# Reading a minibinder's interface, mutation by mutation

A tyrosine on a strand is the only aromatic residue in the site studied here, which belongs to a Tat pathway signal protein from Caulobacterales. Its partner is a 63-residue minibinder. Every structure and every verdict on binding comes from computation, with nothing measured.

Target sequence: MTSRRSLLILAAALAAAPPLARAEEQKKKGGGLTYLQLQTLSATVLRGDGRRGVMTVEVGVDIPNNGLRARAQISQPRLRAAYVQALQTYASGLGPGAPPDADYISRMLQTETDHVLGGPGGKLLLGTILIN

Starting binder: QKKLSLGEFIFLHLLQRPDADPSDYFGSIEEAEEALKEAIENFPELREKLEKKFEEIKKKLEQ

Backbone model:
Amino acid sequence: MTSRRSLLILAAALAAAPPLARAEEQKKKGGGLTYLQLQTLSATVLRGDGRRGVMTVEVGVDIPNNGLRARAQISQPRLRAAYVQALQTYASGLGPGAPPDADYISRMLQTETDHVLGGPGGKLLLGTILIN
Amino acid sequence: QKKLSLGEFIFLHLLQRPDADPSDYFGSIEEAEEALKEAIENFPELREKLEKKFEEIKKKLEQ
Repeated sequence: MTSRRSLLILAAALAAAPPLARAEEQKKKGGGLTYLQLQTLSATVLRGDGRRGVMTVEVGVDIPNNGLRARAQISQPRLRAAYVQALQTYASGLGPGAPPDADYISRMLQTETDHVLGGPGGKLLLGTILIN
Repeated sequence: QKKLSLGEFIFLHLLQRPDADPSDYFGSIEEAEEALKEAIENFPELREKLEKKFEEIKKKLEQ
């Protein structure tokens, strides 16, 4: 019935002034208050003709917890370094002209996110993947 | 590099993850509809794909 809304309404009875209600309002507006967009990642690949190409991957991390998000902002260089290393390792194993596997890349980068943040709490989002 | 909103990122993500459950990302159809509008504004060339994905999301959330 109102599983998430029930939690809001009846947990909002517990939250006569709840931070949960405020956080959900921000999510409803689609705001960027809970997420970080990182610089586009790049890695070298082989194209189908055997020439070198560049894979670019847009990434963001949604981190609803304010404290964890603040720490993630400070740790952005660590996040970026982990992502670039993982992506280059993945790209080095691709055959010439092979299409990138977005599902695998998402899982791989989620693992790196959890490692750098010291646990779950950040949800990795993929934007555009291109090979040039 | 263009800044994307959370909703736009979620749509781009879901376009690439056909097996992902939209209810893990959107709490309501209204939320998804707002994200769709933002995504179309910034990626008008993807409008058809975005609208098709939104219809899939709407069907899943109506259950």

The tyrosine is target Y35. The binder's opening loop runs beside it, and the binder's first helix lies across target L125, L126 and G127. Each step mutates the current lead, the best design so far.

## Step 1

Q: Would a variant with L to I at position 6 and I to F at position 10, both in the first helix, outcompete the current lead?

A: No, it is predicted to lose. In the lead, binder L6 rests against target Y35 and D62, and I10 against target L125. The variant has no reliable pose to compare. Isoleucine branches close to the backbone and phenylalanine adds bulk, so either might spoil the fit.

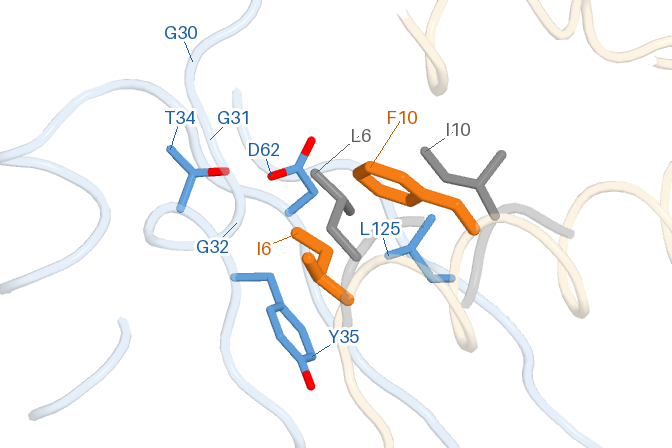
L to I at position 6 and I to F at position 10 near target Y35, D62 and L125, with old side chains gray, new ones orange and target residues blue. Throughout, dashed lines are the polar contacts of just the one model drawn; the discussion ignores those that don't recur across predictions.

## Step 2

Q: Is L to I at position 6, with E to I at position 34, positive, negative or null for predicted affinity?

A: Strongly negative, most likely, and the model cannot place the variant with confidence. Binder E34, in the second helix, only grazes target K28 and K29. Isoleucine at 6 now appears in two losing variants, which casts suspicion on its shape, though it is not tested alone.

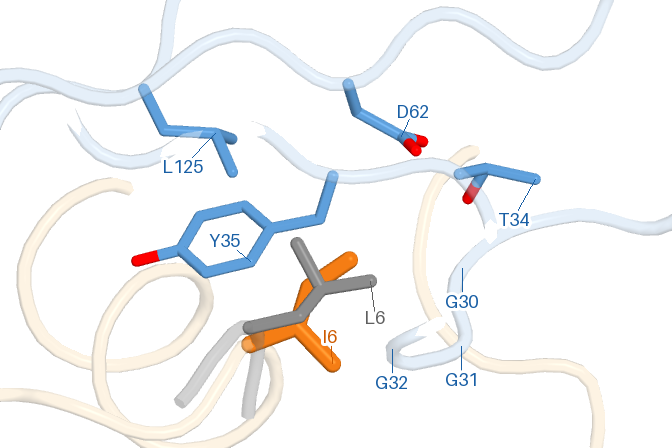
L to I at position 6, with target G31, G32, Y35 and D62.

## Step 3

Q: Does the binder hold the target better with F to Y at position 26, in a loop?

A: No, predicted binding is worse. Binder F26 has no consistent contact with the target, and the variant's pose is uncertain, so contacts do not explain the loss. The added hydroxyl may disturb the binder's own packing.

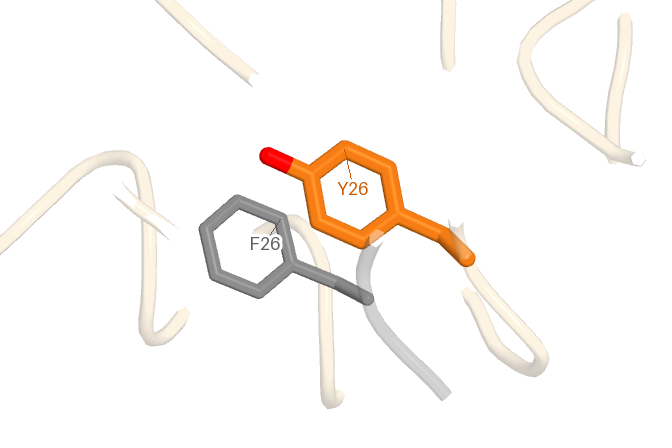
F to Y at position 26, with no target residue near enough to draw.

## Step 4

Q: Do D to H at position 24 and E to D at position 31 damage binding?

A: They do; predicted binding suffers. Binder D24, in a loop, makes a backbone hydrogen bond to target K123, while E31 in the second helix has no lasting contact. Histidine removes a negative charge near that lysine, a possible cost, but no dependable pose emerges and neither mutation can be singled out.

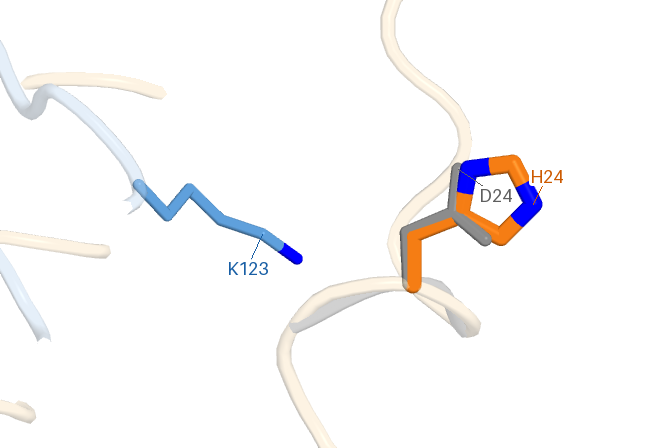
D to H at position 24 beside target K123, with the variant overlaid on the earlier design's pose.

## Step 5

Q: With L to R at position 4, in the opening loop, does the binder bind less well than the current lead?

A: No, it is predicted to bind better. Binder L4 makes backbone hydrogen bonds to target Y35 and Q37. R4 keeps both, and also lies against target E58 and forms a salt bridge with it. A long, positive side chain reaching this acid probably explains the gain. The variant becomes the current lead.

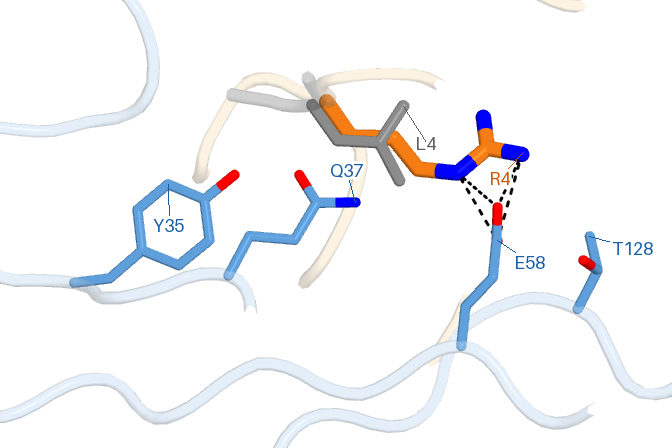
L to R at position 4, with target Y35, Q37, E58 and T128.

## Step 6

Q: Is binding tighter or looser after Q to N at position 16, at the end of the first helix?

A: Looser, by prediction. Binder Q16 touches target A102 and hydrogen bonds to the backbone of L126 and G127. The shorter N16 keeps all of this and also leans on L126, so the contacts offer no clear reason for the drop. The lead retains Q16.

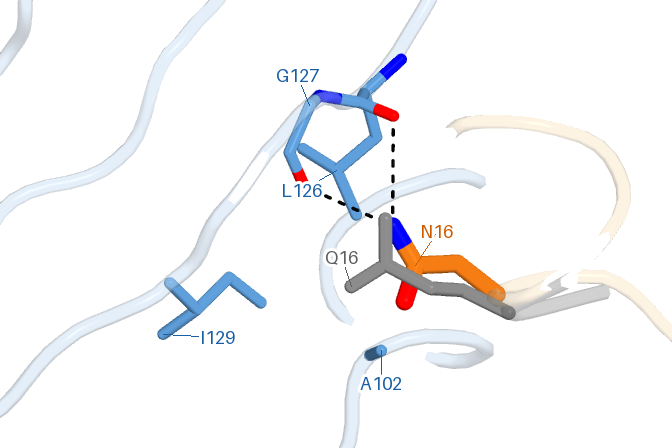
Q to N at position 16, with target A102, L126, G127 and I129.

## Step 7

Q: Would a variant with F to L at position 9 and R to I at position 17 outcompete the current lead?

A: Yes, it is predicted to win. Binder F9, in the first helix, spreads over target Y35, Q37, E58 to G60 and L125 to G127, whereas L9 touches just Y35 and L125. In the following loop, binder R17 has a salt bridge to target D103 and a hydrogen bond to S106. I17 gives up both and rests on A102 and D103.

Lost contacts do not account for a gain. Perhaps leucine seats more easily than the ring, or isoleucine suits the nonpolar A102. Both mutations enter the lead.

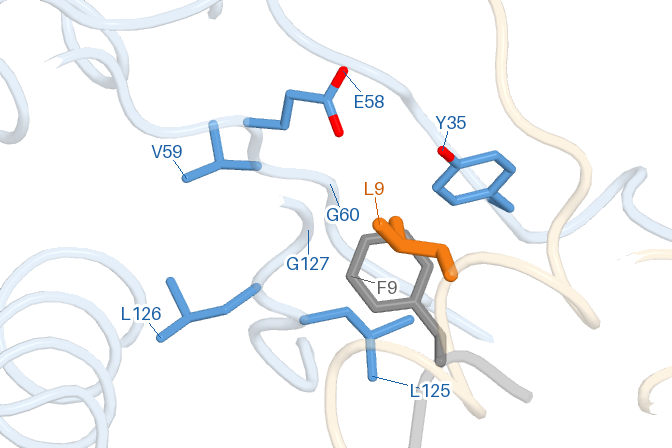
F to L at position 9, with target Y35, E58, G60 and L125 to G127.

## Step 8

Q: How do K to Q at position 2, L to Y at position 6 and I to G at position 10 rate for affinity: positive, negative or null?

A: Strongly negative in the prediction, with no trustworthy pose. In the lead, binder K2 makes a backbone hydrogen bond to target Q37, L6 sits against G32 and Y35, and I10 covers L125. Tyrosine may crowd the first patch, while glycine offers no side chain to the second and tends to loosen helices.

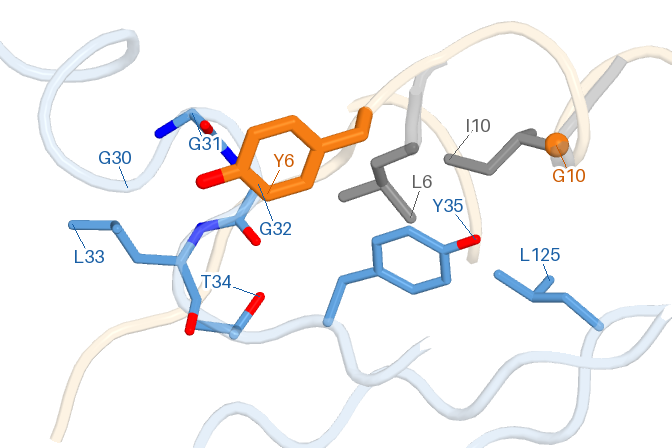
L to Y at position 6 and I to G at position 10 near target G32, Y35 and L125, with the variant overlaid on the earlier design's pose.

## Step 9

Q: Is the target bound better with K to Q at position 2, H to F at position 13 and Y to D at position 25?

A: No, modelled binding is far worse. Binder H13, in the first helix, lies on target L125 and hydrogen bonds to the L126 backbone through both backbone and side chain. Loop residue Y25 covers target K123 and L125. Phenylalanine cannot make the side-chain bond, and aspartate is a poor cover for leucine. Either may matter, as may the change at K2 beside target Q37, but the pose is too uncertain to tell.

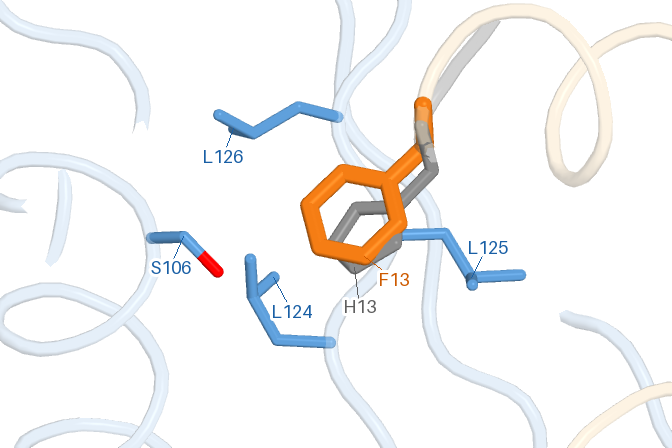
H to F at position 13 near target S106, L125 and L126, with the variant overlaid on the earlier design's pose.

## Step 10

Q: Does L to R at position 12, in the first helix, harm binding?

A: It does; predicted binding weakens. Binder L12 lies against target G127. R12 instead touches T128 and hydrogen bonds to it. Glycine leaves the target's backbone open to close packing, and a nonpolar cover there seems worth more than the new bond.

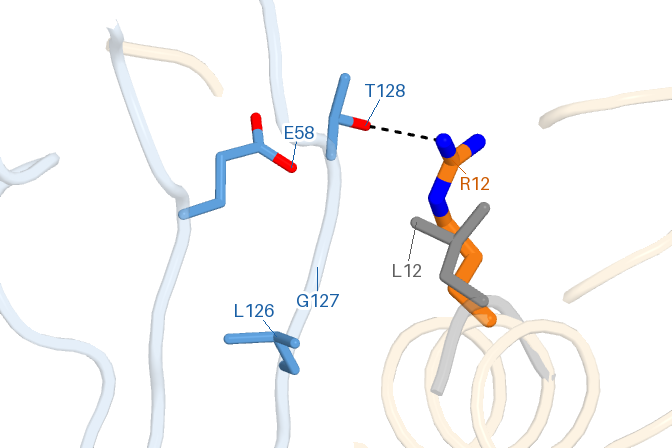
L to R at position 12, with target E58, L126, G127 and T128.

## Step 11

Q: Does the variant with Q to M at position 1 bind less well than the current lead?

A: Yes, far less well in the model. Binder Q1 hydrogen bonds to the backbone of target L38 and T40, bonds to the T40 side chain and rests on Q39. M1 keeps no stable contact. Methionine is similar in length but lacks the amide, which probably fastens the binder's tip to this target loop.

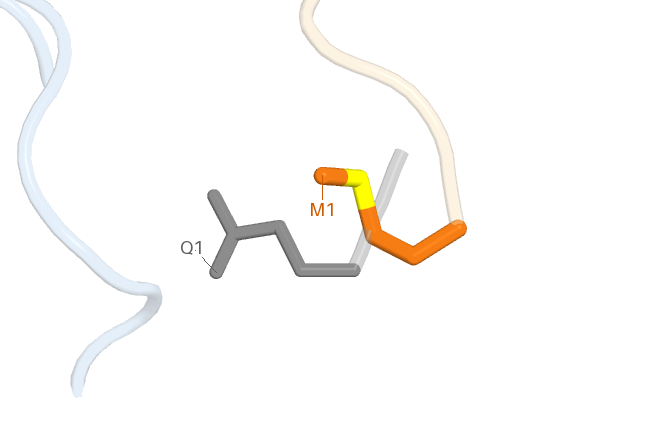
Q to M at position 1, with the old binder overlaid on the new pose and no target residue near enough to draw.

## Step 12

Q: Tighter or looser binding after S to Q at position 5 and L to F at position 6?

A: Much looser, as predicted, and without a settled pose. Binder S5, just before the first helix, only brushes target Y35, while L6 fits against G32 and Y35. The ring may be too large there, or losing serine may destabilize the start of the helix.

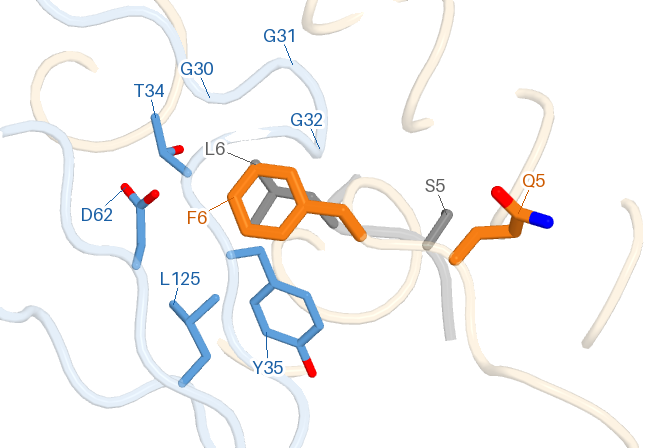
S to Q at position 5 and L to F at position 6, with target G32, Y35, D62 and L125.

## Step 13

Q: Would I to Y at position 10 and E to D at position 31 let the variant beat the current lead?

A: No, it is expected to lose. Binder Y10 keeps the contact that I10 has with target L125 and adds a hydrogen bond to D62. However, binder Q16 loses its bond to the target L126 backbone, so the larger residue may shift the helix. Position 31 stays off the interface, though aspartate could weaken the second helix.

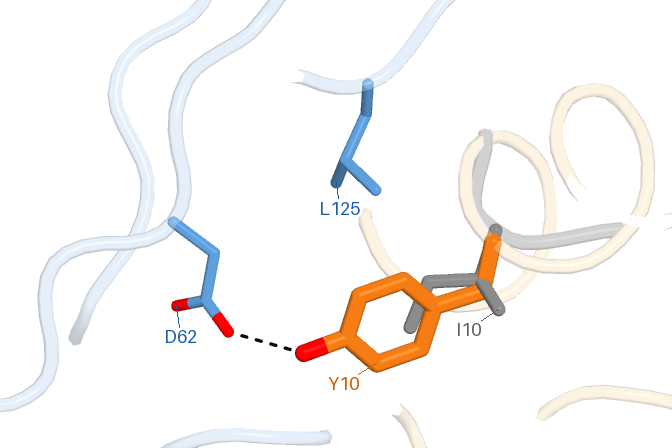
I to Y at position 10, with target D62 and L125.

## Step 14

Q: Are R to K at position 4, L to I at position 12 and Q to M at position 16 together positive, negative or null for affinity?

A: Strongly negative, the model suggests, and it finds no firm pose. Lysine keeps the charge that binder R4 presents to target E58, but has less reach. Isoleucine reshapes the cover over target G127. Methionine cannot make the side-chain hydrogen bonds of Q16 to the target L126 and G127 backbone. Any of these could contribute.

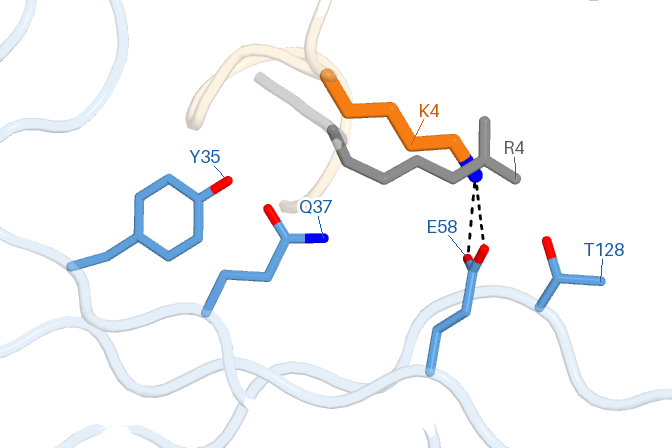
R to K at position 4, with target Y35, Q37, E58 and T128.

## Step 15

Q: Does binding improve with R to H at position 4, Q to M at position 16 and E to K at position 30?

A: No, it is predicted to be far worse, with the pose again unresolved. Histidine is short and mostly uncharged, so it is unlikely to replace the salt bridge to target E58. Methionine again removes the amide at 16. Binder E30, in the second helix, has no regular target contact. The two interface mutations are the likelier causes.

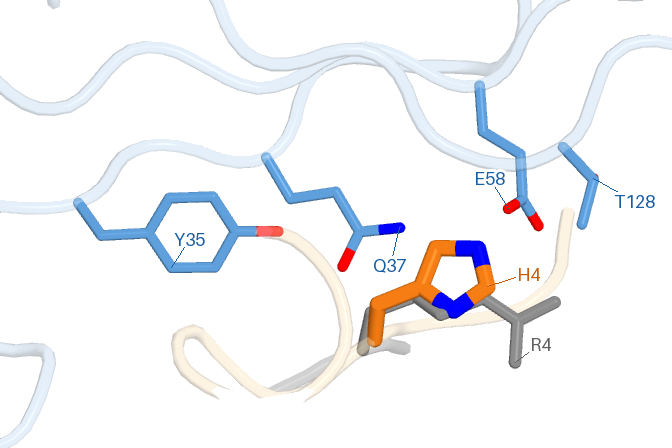
R to H at position 4 near target Y35, Q37 and E58, with the variant overlaid on the earlier design's pose.

## Step 16

Q: Do L to Q at position 9, Q to N at position 16 and E to Q at position 30 damage binding?

A: They don't; predicted binding improves. Like L9, binder Q9 touches target Y35 and L125, but it adds hydrogen bonds to Y35 and to the backbone of L125 and L126. Binder N16 keeps the bond to G127, drops the one to L126 and touches A102. Position 30 remains off the interface.

Q9 is the plausible source of the gain, since asparagine at 16 loses alone in step 6, but no variant isolates it. All three mutations are kept.

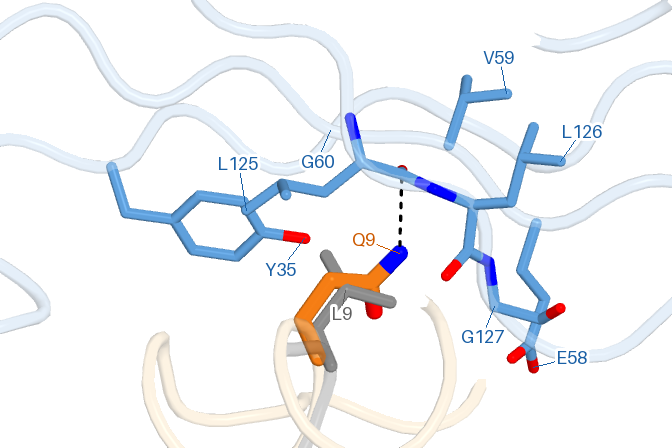
L to Q at position 9, with target Y35, E58 and L125 to G127.

## What this target wants

The step 16 design is the best overall. It carries R4, Q9, N16, I17 and Q30, has a confidently modelled interface, and is predicted to bind far better than the start.

Final binder: QKKRSLGEQIFLHLLNIPDADPSDYFGSIQEAEEALKEAIENFPELREKLEKKFEEIKKKLEQ

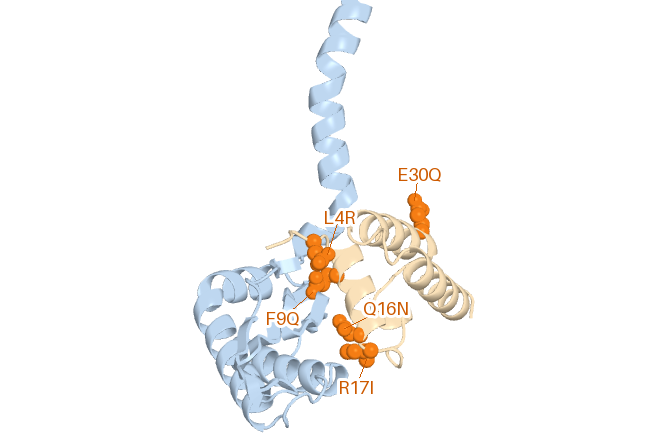
The whole final complex, with the target pale blue, the binder pale orange and side chains that differ from the start as orange spheres.

The predictions favor an opening loop held by polar contacts: binder Q1 at target L38 to T40, the backbone of positions 2 and 4 along target Q37, and R4 paired with target E58. Single mutations support Q1 and R4, as they do leucine at 12 over target G127.

Along the first helix, the favored design mixes moderate nonpolar side chains with polar ones that reach the target's backbone. Binder L6 sits on target Y35, and I10, helped by loop residue Y25, covers L125. Binder Q9, H13 and an amide at 16 bond to the backbone of target L125 to G127. At 17, the salt bridge to target D103 appears dispensable. These preferences rest mostly on combined mutations and are less certain.

The predictions argue against methionine at 1, arginine at 12 and tyrosine at 26. More tentatively, they discourage replacing L6, putting rings or glycine at 10, shortening R4 and using methionine at 16. An added hydrogen bond does not guarantee better predicted binding, especially when an existing contact is lost with it.